# Nanobody mutations against a Lactobacillus DUF1934 protein

The starting design was a nanobody (VHH) set against mostly β-strand surface on a DUF1934 domain-containing protein from Lactobacillus. Every structure and binding outcome here was predicted, and none was measured.

Target sequence: MTKVKIDFTSRITQGKENETFTKKCQGELIESGETTRVSYLEDGKVPVKILIRENNVIIRRGRDQNNYSQLHFIVGERKDCRYVAQGYQMDLQSTTEFIKFFSKNNNSRELQIEYNLYSGLYLIGNYTVTLIFT

Starting nanobody: QVQLVESGGGLVQAGGSLRLSCAASGSLRFALMVGWYRQAPGKQRELVAAIPANGKIKYADSVKGRFTLSRDNAKNTVYLQMNSLKPEDTAVYYCNVTGIVDYWGQGTQVTVSS

The two are predicted to dock like this:
Amino acid sequence: MTKVKIDFTSRITQGKENETFTKKCQGELIESGETTRVSYLEDGKVPVKILIRENNVIIRRGRDQNNYSQLHFIVGERKDCRYVAQGYQMDLQSTTEFIKFFSKNNNSRELQIEYNLYSGLYLIGNYTVTLIFT
Amino acid sequence: QVQLVESGGGLVQAGGSLRLSCAASGSLRFALMVGWYRQAPGKQRELVAAIPANGKIKYADSVKGRFTLSRDNAKNTVYLQMNSLKPEDTAVYYCNVTGIVDYWGQGTQVTVSS
């Protein structure tokens, strides 16, 4: 178990429009076999858990069944993703272009995910997510 | 990063109307869902109306036909037109933006007297 600083960046693009979101948090990183687990509190309140395997990532946010999300990323596969806000459920799908998880320096790791998020046939956007664990 | 400010609440008699506004300090274009929730004392917060990213507006059954949700992307503002108000609509109304990060306003009180 390693305590880490987490730099989260998500860049969202649709057509000519783009926007970037950033967050800085602290959390824990645990490696076990081919699996890396990350956990932290977003804004000190919202639990986030990330399960990282080769070409397969799950990100779960939230503490209860009325307010949570689960995004699943498998390279080359269309995966079901779920957002529930105040009991209202949105069923979304991801298509993942790449997942990279590597040591950037001796003291840091980096997770990169590029994916598209859909609601049925409707493209919500292309996302490039970078998490740097230091 | 995004701040949400609600306005337009107040006291109104049953059968009356109010228009709520929620102004965002940043772009709402990439939100997965933008809308209004409400919470009466002692109750759980519930969905009132929301615009998902695909633009198909969702309404709670209890407000269908009476409330109208709209948005103005150029102004980063979401509106809730509330008509034919009933005492059971009394609650604090919250603006919410759902996405990778969720944002909530501080709420605006709506009180409907009989």
């Amino acid at each position: 178990m390693t305590k880490v600083k987490i730099d989260f960046t998500s860049r969202i693009t649709q057509g000519k429009e783009n926007e970037t979101f950033t967050k800085k948090c602290q959390g824990e990183l645990i490696e076990s076999g081919e699996t890396t687990r990350v956990s932290y509190l977003e804004d000190g309140k919202v639990p986030v858990k990330i399960l990282i395997r080769e070409n397969n990532v799950i990100i779960r946010r939230g503490r209860d069944q009325n307010n949570y999300s689960q995004l699943h990323f498998i390279v080359g596969e269309r995966k079901d993703c779920r957002y529930v806000a105040q009991g209202y459920q949105m069923d979304l799908q991801s298509t993942t272009e790449f997942i990279k998880f590597f040591s950037k320096n001796n003291n840091s790791r980096e997770l990169q995910i590029e994916y598209n998020l859909y609601s049925g046939l409707y493209l919500i956007g292309n996302y490039t997510v970078t998490l740097i664990f230091t | 990063q995004v701040q949400l400010v609600e306005s337009g609440g107040g006291l109104v008699q049953a059968g009356g109307s109010l228009r709520l506004s929620c102004a965002a300090s940043g772009s709402l274009r990439f939100a997965l869902m933008v809308g209004w929730y409400r919470q009466a004392p002692g109750k759980q917060r519930e969905l009132v109306a929301a615009i998902p990213a695909n633009g198909k507006i969702k309404y709670a059954d209890s407000v269908k036909g009476r409330f109208t949700l709209s948005r103005d992307n150029a102004k980063n503002t979401v509106y809730l037109q509330m008509n034919s108000l009933k005492p059971e609509d009394t609650a604090v109304y919250y603006c919410n933006v759902t996405g990778i990060v969720d944002y909530w306003g501080q709420g605006t009180q709506v009180t409907v007297s009989s």

Numbering runs sequentially along each chain, not by an antibody scheme. In CDR1, Arg29 formed a salt bridge with target Glu17, while Phe30 and Leu32 lay against the strands. CDR2 reached target Tyr88 and Tyr122, CDR3 contributed Ile100, and the framework met target Ala85, Gln86 and Tyr88. Each variant was compared with the working design, the best up to that point.

## Phe30 to Leu, Ala53 to Asp, Lys58 to Ile

Phe30 lay against target Ile12 and Glu17 through Glu19, the Ala53 backbone hydrogen-bonded to target Tyr122, and Lys58 touched target Tyr88. Predicted binding was essentially unchanged, so the starting design stayed. Leu30 and Ile58 kept the old partners, while Asp53 lost the bond and only grazed the target. Small effects may have cancelled.

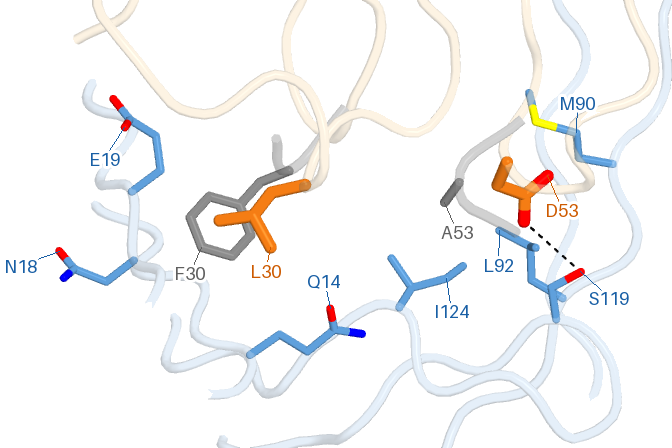
Phe30 to Leu and Ala53 to Asp near target Glu19, Met90 and Ile124, with old side chains gray, new ones orange and target residues blue. These views use one predicted model apiece and draw its polar contacts as dashes; only those that persist from model to model count as bonds in the text.

## Pro52 to Gln, Asn54 to Asp

In CDR2, Pro52 only brushed target Tyr88, and Asn54 rested on target Tyr122. The pair brought a predicted gain and entered the working design. Gln52 hydrogen-bonded to Tyr88, and Asp54 to target Ser119. Either new bond to a hydroxyl could have helped.

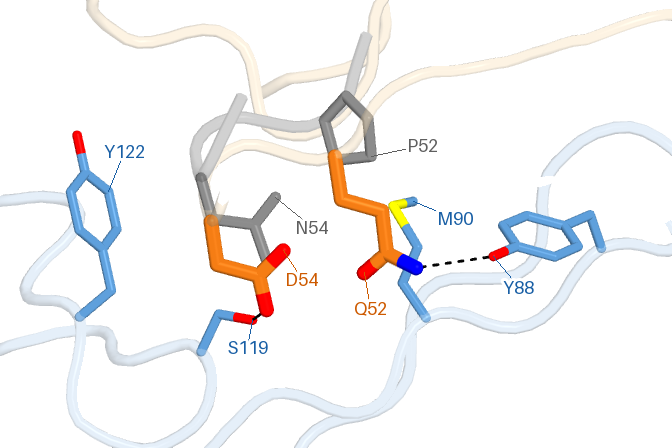
Asn54 to Asp and Pro52 to Gln, with target Tyr88, Met90, Ser119 and Tyr122.

## Phe30 to Tyr, Met33 to Tyr, Asp54 to Ile

Phe30 covered the target's Ile12 to Glu19 region, Met33 touched target Tyr88 and Met90, and Asp54 bonded to target Ser119. Predicted binding was far weaker, and the variant was dropped. It could not be placed reliably, so contacts offered no explanation, although isoleucine cannot supply the Ser119 bond.

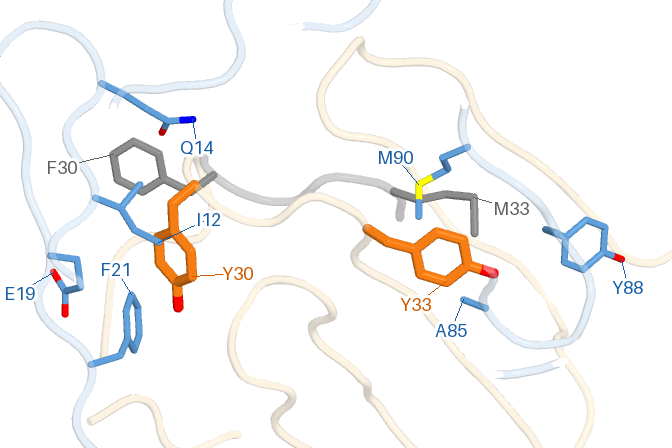
Phe30 to Tyr and Met33 to Tyr, with target Ile12, Glu19, Tyr88 and Met90.

## Leu32 to Tyr, Asp54 to Leu

Leu32 sat among target Tyr83, Met90, Leu92 and Ile124, while Asp54 met target Ser119 and Tyr122. A large predicted loss ruled this pair out. Again the binding position was uncertain. Tyrosine may have crowded the hydrophobic patch, or the missing polar group at 54 may have mattered.

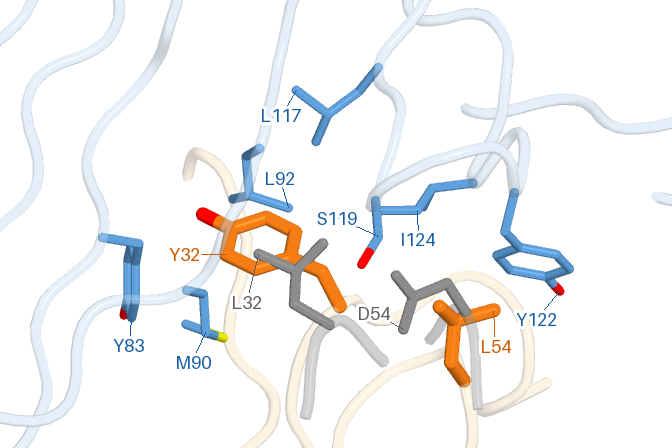
Leu32 to Tyr and Asp54 to Leu, with target Tyr83, Leu92, Ser119 and Tyr122.

## Phe30 to Leu, Leu32 to Ile, Ile100 to Met

Phe30 and Leu32 occupied their CDR1 patches, and Ile100 touched target Ile12, Phe21 and Tyr127. The predicted effect was positive, and all three were kept. Leu30 retained most of its predecessor's partners, Ile32 reached target Leu117 in place of Ile124, and Met100 reached target Ser10. Binder Tyr103 also bonded to target Glu19. With all three still hydrophobic, better shape fit was a plausible cause.

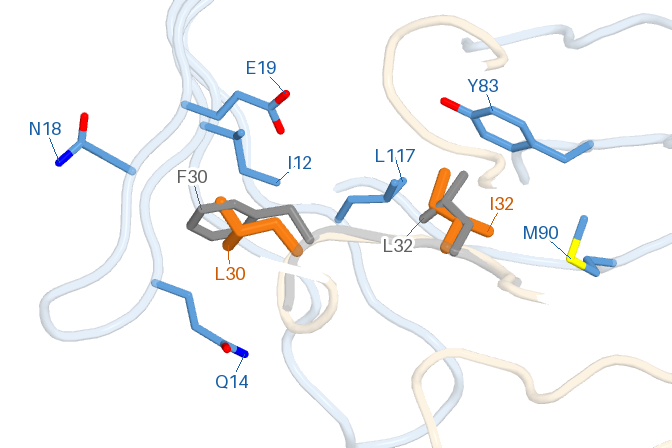
Phe30 to Leu and Leu32 to Ile, with target Ile12, Glu19, Tyr83 and Leu117.

## Val34 to Ala, Val101 to Ala

Val34 had no consistent target contact, and Val101 leaned on target Phe21. Predicted binding improved, and both alanines were carried forward. Ala101 still touched Phe21. Elsewhere, binder Tyr37 regained a hydrogen bond to the target Ala85 backbone and Met33 met target Tyr88 again, though Tyr103 lost its bond. Smaller side chains may have let the nanobody settle differently.

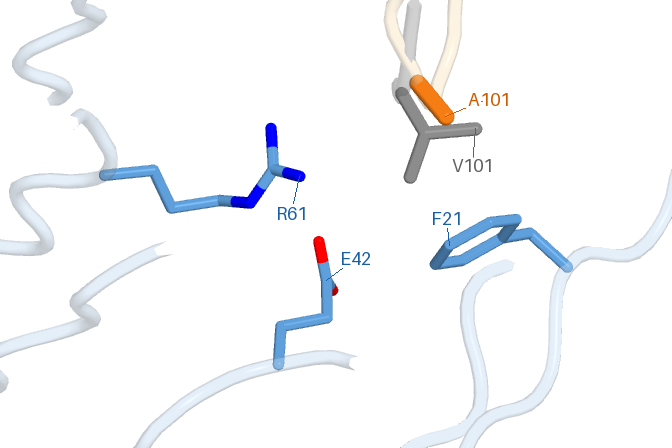
Val101 to Ala, with target Phe21, Glu42 and Arg61.

## Gln52 to Leu, Lys58 to Asn, Met100 to His

Gln52 hydrogen-bonded to target Tyr88, which Lys58 also touched, and Met100 spread across target Ser10, Ile12, Phe21 and their neighbours. Predicted binding was stronger, making this the working design. Leu52 lay against Tyr88 and target Met90 while Asn58 took over the hydrogen bond. His100 bonded to Ser10 and stayed against Ile12 and Phe21. Combining polar and nonpolar contacts at both sites perhaps outweighed Asp54 losing its bond to target Ser119.

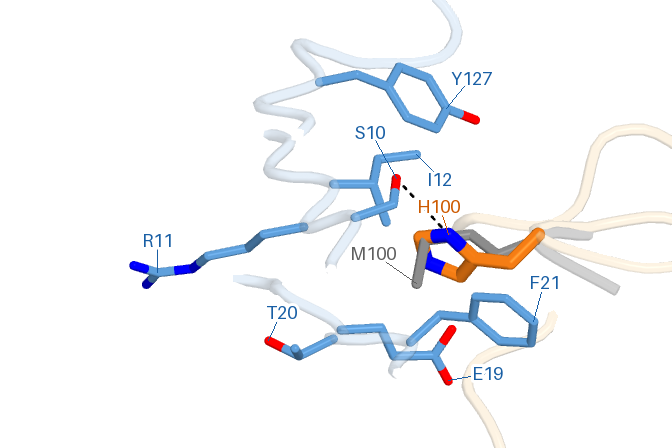
Met100 to His, with target Ser10, Ile12, Phe21 and Tyr127.

## Asp54 to Glu, Asn96 to Ser

Asp54 now touched only target Tyr122, and Asn96 skimmed target Ala85. These mutations gave a predicted gain and were retained. Glu54 restored the bond to target Ser119, possibly through its longer reach. Ser96 made no lasting target contact, but an indirect contribution could not be excluded.

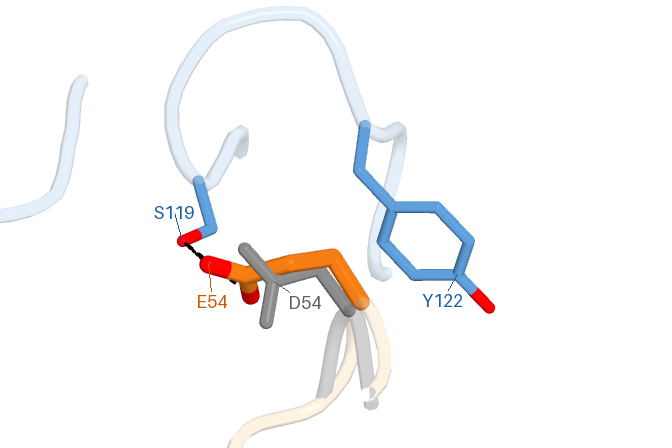
Asp54 to Glu, with target Ser119 and Tyr122.

## Leu30 to Ser, Ala50 to Phe, His100 to Leu

Leu30 spanned target Ile12, Gln14 and Glu17 through Glu19, Ala50 touched target Tyr88, and His100 bonded to target Ser10. Predicted binding was sharply reduced, and the working design stood. Ser30 kept only Ile12 of those partners, and neighbouring Ser27 and Arg29 lost contacts with Glu19 and Glu17. Phe50 still met Tyr88, while Leu100 made broad contact without the hydrogen bond. A loosened CDR1 probably contributed.

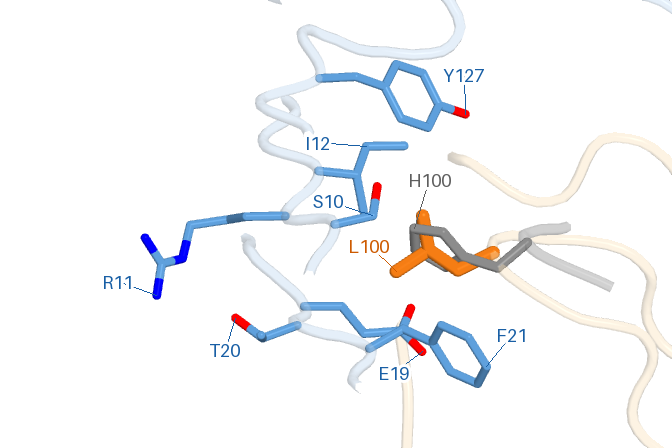
His100 to Leu, with target Ser10, Ile12, Glu19 and Phe21.

## Ile32 to Leu, Leu52 to Phe, His100 to Asn

Ile32 touched target Tyr83, Leu92 and Leu117, Leu52 bridged target Tyr88 and Met90, and His100 covered target Ser10, Ile12, Phe21 and Tyr127. The predicted effect was strongly negative, so none was kept. Leu32 traded Leu117 for target Ile124, Phe52 left Tyr88, and Glu54 lost its bond to target Ser119. Asn100 preserved the Ser10 bond but gave up Ile12 and Tyr127, suggesting that this bond could not offset poorer packing.

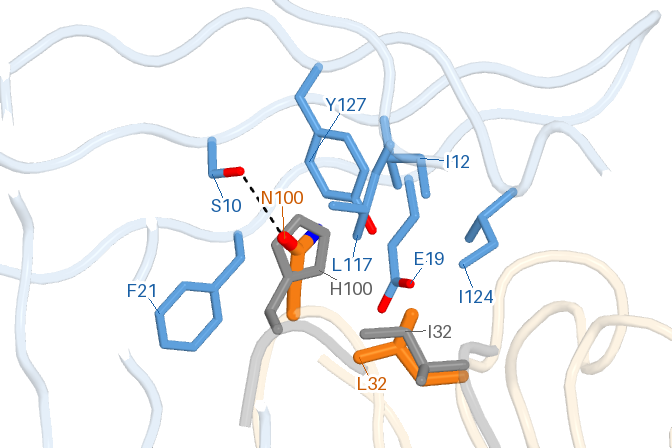
His100 to Asn and Ile32 to Leu, with target Ser10, Phe21, Leu117 and Ile124.

## Leu30 to Phe, Ile32 to Leu

Leu30 lay over target Ile12 through Glu19, and Ile32 reached target Leu117. Restoring both starting residues produced a predicted loss, and the working design held. Phe30 added target Thr13 and Leu32 shifted to target Ile124, but binder Ser27 lost its hydrogen bonds to target Glu17 and Glu19. The original pair apparently seated CDR1 less well.

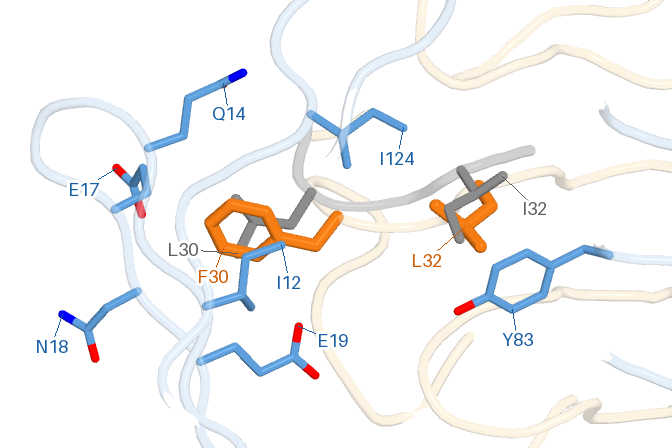
Leu30 to Phe and Ile32 to Leu, with target Ile12, Glu17, Glu19 and Ile124.

## Ser27 to Tyr, Leu30 to Phe

Ser27 bonded to target Glu17 and, through a backbone bond, to Glu19, both of which Leu30 also touched. Predicted binding was weaker, and the pair was set aside. Tyr27 kept only the backbone bond, Phe30 met the same partners as leucine, and His100 lost its bond to target Ser10. The missing bonds may explain the decline.

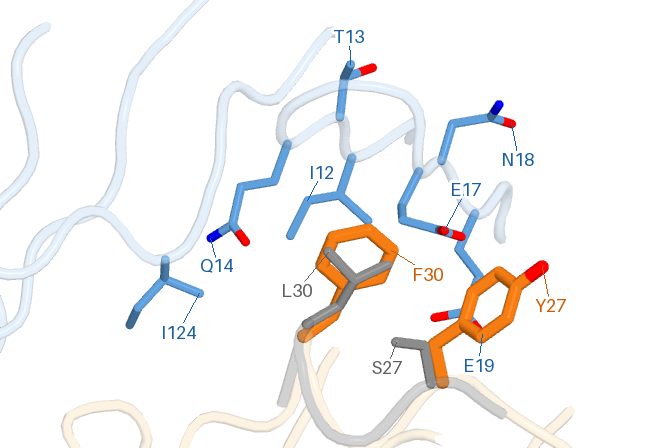
Leu30 to Phe and Ser27 to Tyr, with target Ile12, Gln14, Glu17 and Glu19.

## Leu30 to Ala, His100 to Tyr

Leu30 and His100 both touched target Ile12, with the histidine also bonded to target Ser10. This variant showed reduced predicted binding and was not adopted. Ala30 reached only Ile12, and Tyr100 left Ser10 for target Phe8, Glu42 and Arg61. Its new hydrogen bond to Glu42 seemingly did not repay the lost contacts.

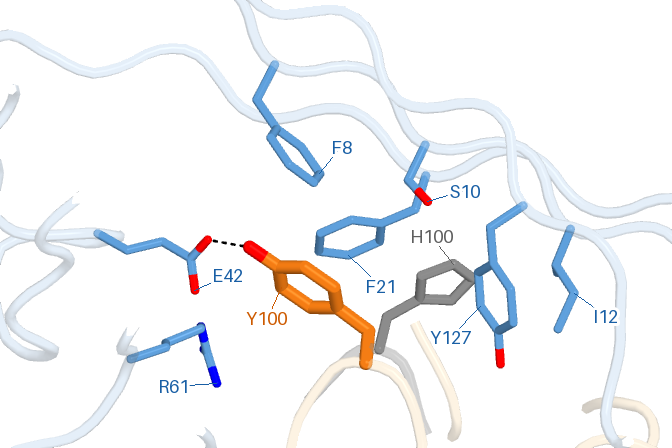
His100 to Tyr, with target Phe8, Ser10, Glu42 and Arg61.

## Leu52 to Pro, Glu54 to Asp, His100 to Met

Leu52 lay on target Tyr88 and Met90, while Glu54 and His100 bonded to target Ser119 and Ser10, respectively. The result was a predicted loss, leaving the working design intact. Pro52 scarcely reached Tyr88, Asp54 kept its bond but left target Tyr122, and Met100 touched Ser10 without bonding. Each could have cost something.

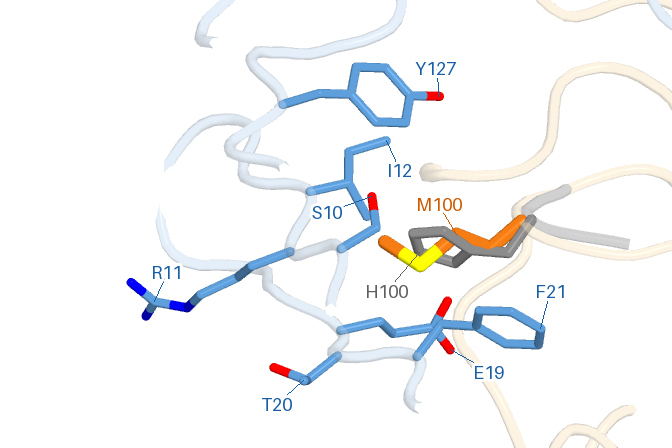
His100 to Met, with target Ser10, Ile12, Glu19 and Phe21.

## Glu54 to Met, Asn58 to Leu

Glu54 hydrogen-bonded to target Ser119, and Asn58 to target Tyr88. Predicted binding became much weaker, and both mutations were discarded. Met54 still touched target Tyr122, but Leu58 had no stable contact, and Ala50 and Leu52 also left Tyr88. Removing both polar anchors likely unseated CDR2.

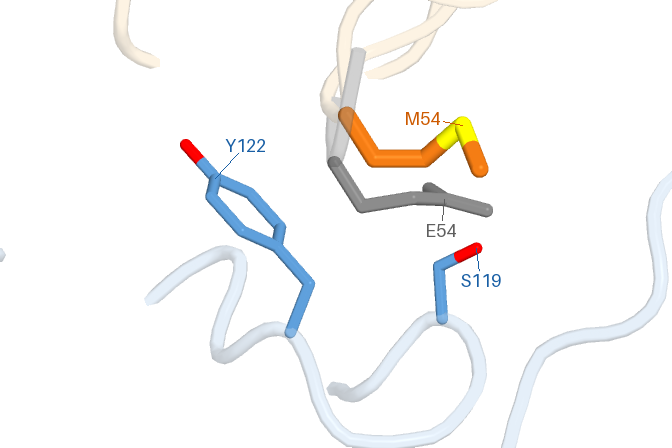
Glu54 to Met, with target Ser119 and Tyr122.

## The resulting design and what the target favors

The best design was the one completed by Asp54 to Glu and Asn96 to Ser. It also carried Leu30, Ile32, Ala34, Leu52, Asn58, His100 and Ala101. Its predicted binding was far stronger than the starting design's, and its interface was modelled with confidence.

Final nanobody: QVQLVESGGGLVQAGGSLRLSCAASGSLRLAIMAGWYRQAPGKQRELVAAILAEGKINYADSVKGRFTLSRDNAKNTVYLQMNSLKPEDTAVYYCSVTGHADYWGQGTQVTVSS

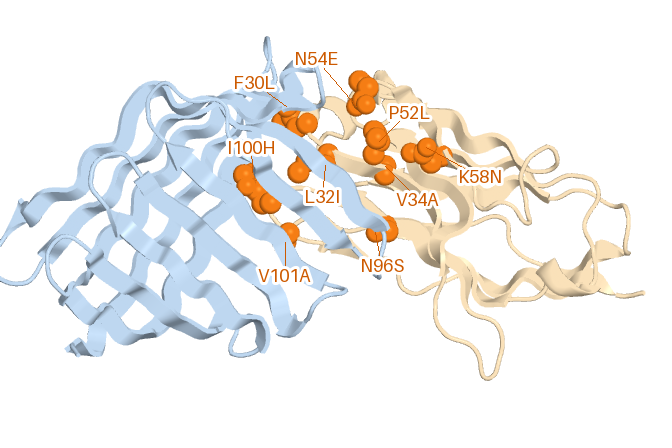
The final complex, with the target pale blue, the binder pale orange and side chains that differ from the start as orange spheres.

No mutation was tried alone, so these preferences are inferences. In CDR1, the predictions favored medium aliphatic side chains: Leu30 across target Ile12 and Glu17 through Glu19, and Ile32 against target Tyr83, Leu92 and Leu117. Ser27 and Arg29 supplied polar partners for Glu17.

In CDR2, they favored Leu52 against target Tyr88 and Met90, with Glu54 and Asn58 bonding to the hydroxyls of target Ser119 and Tyr88. In CDR3, they favored His100, which combined a bond to target Ser10 with ring contacts to Ile12, Phe21 and Tyr127, beside a small Ala101. Framework Tyr37, Leu47 and Trp104 held target Ala85, Gln86 and Tyr88.

The predictions argued against very small residues at binder position 30, new aromatic bulk in CDR1 or CDR2, and replacing His100. Above all, they disfavored a hydrophobic residue at 54, since every variant carrying one showed a large predicted loss.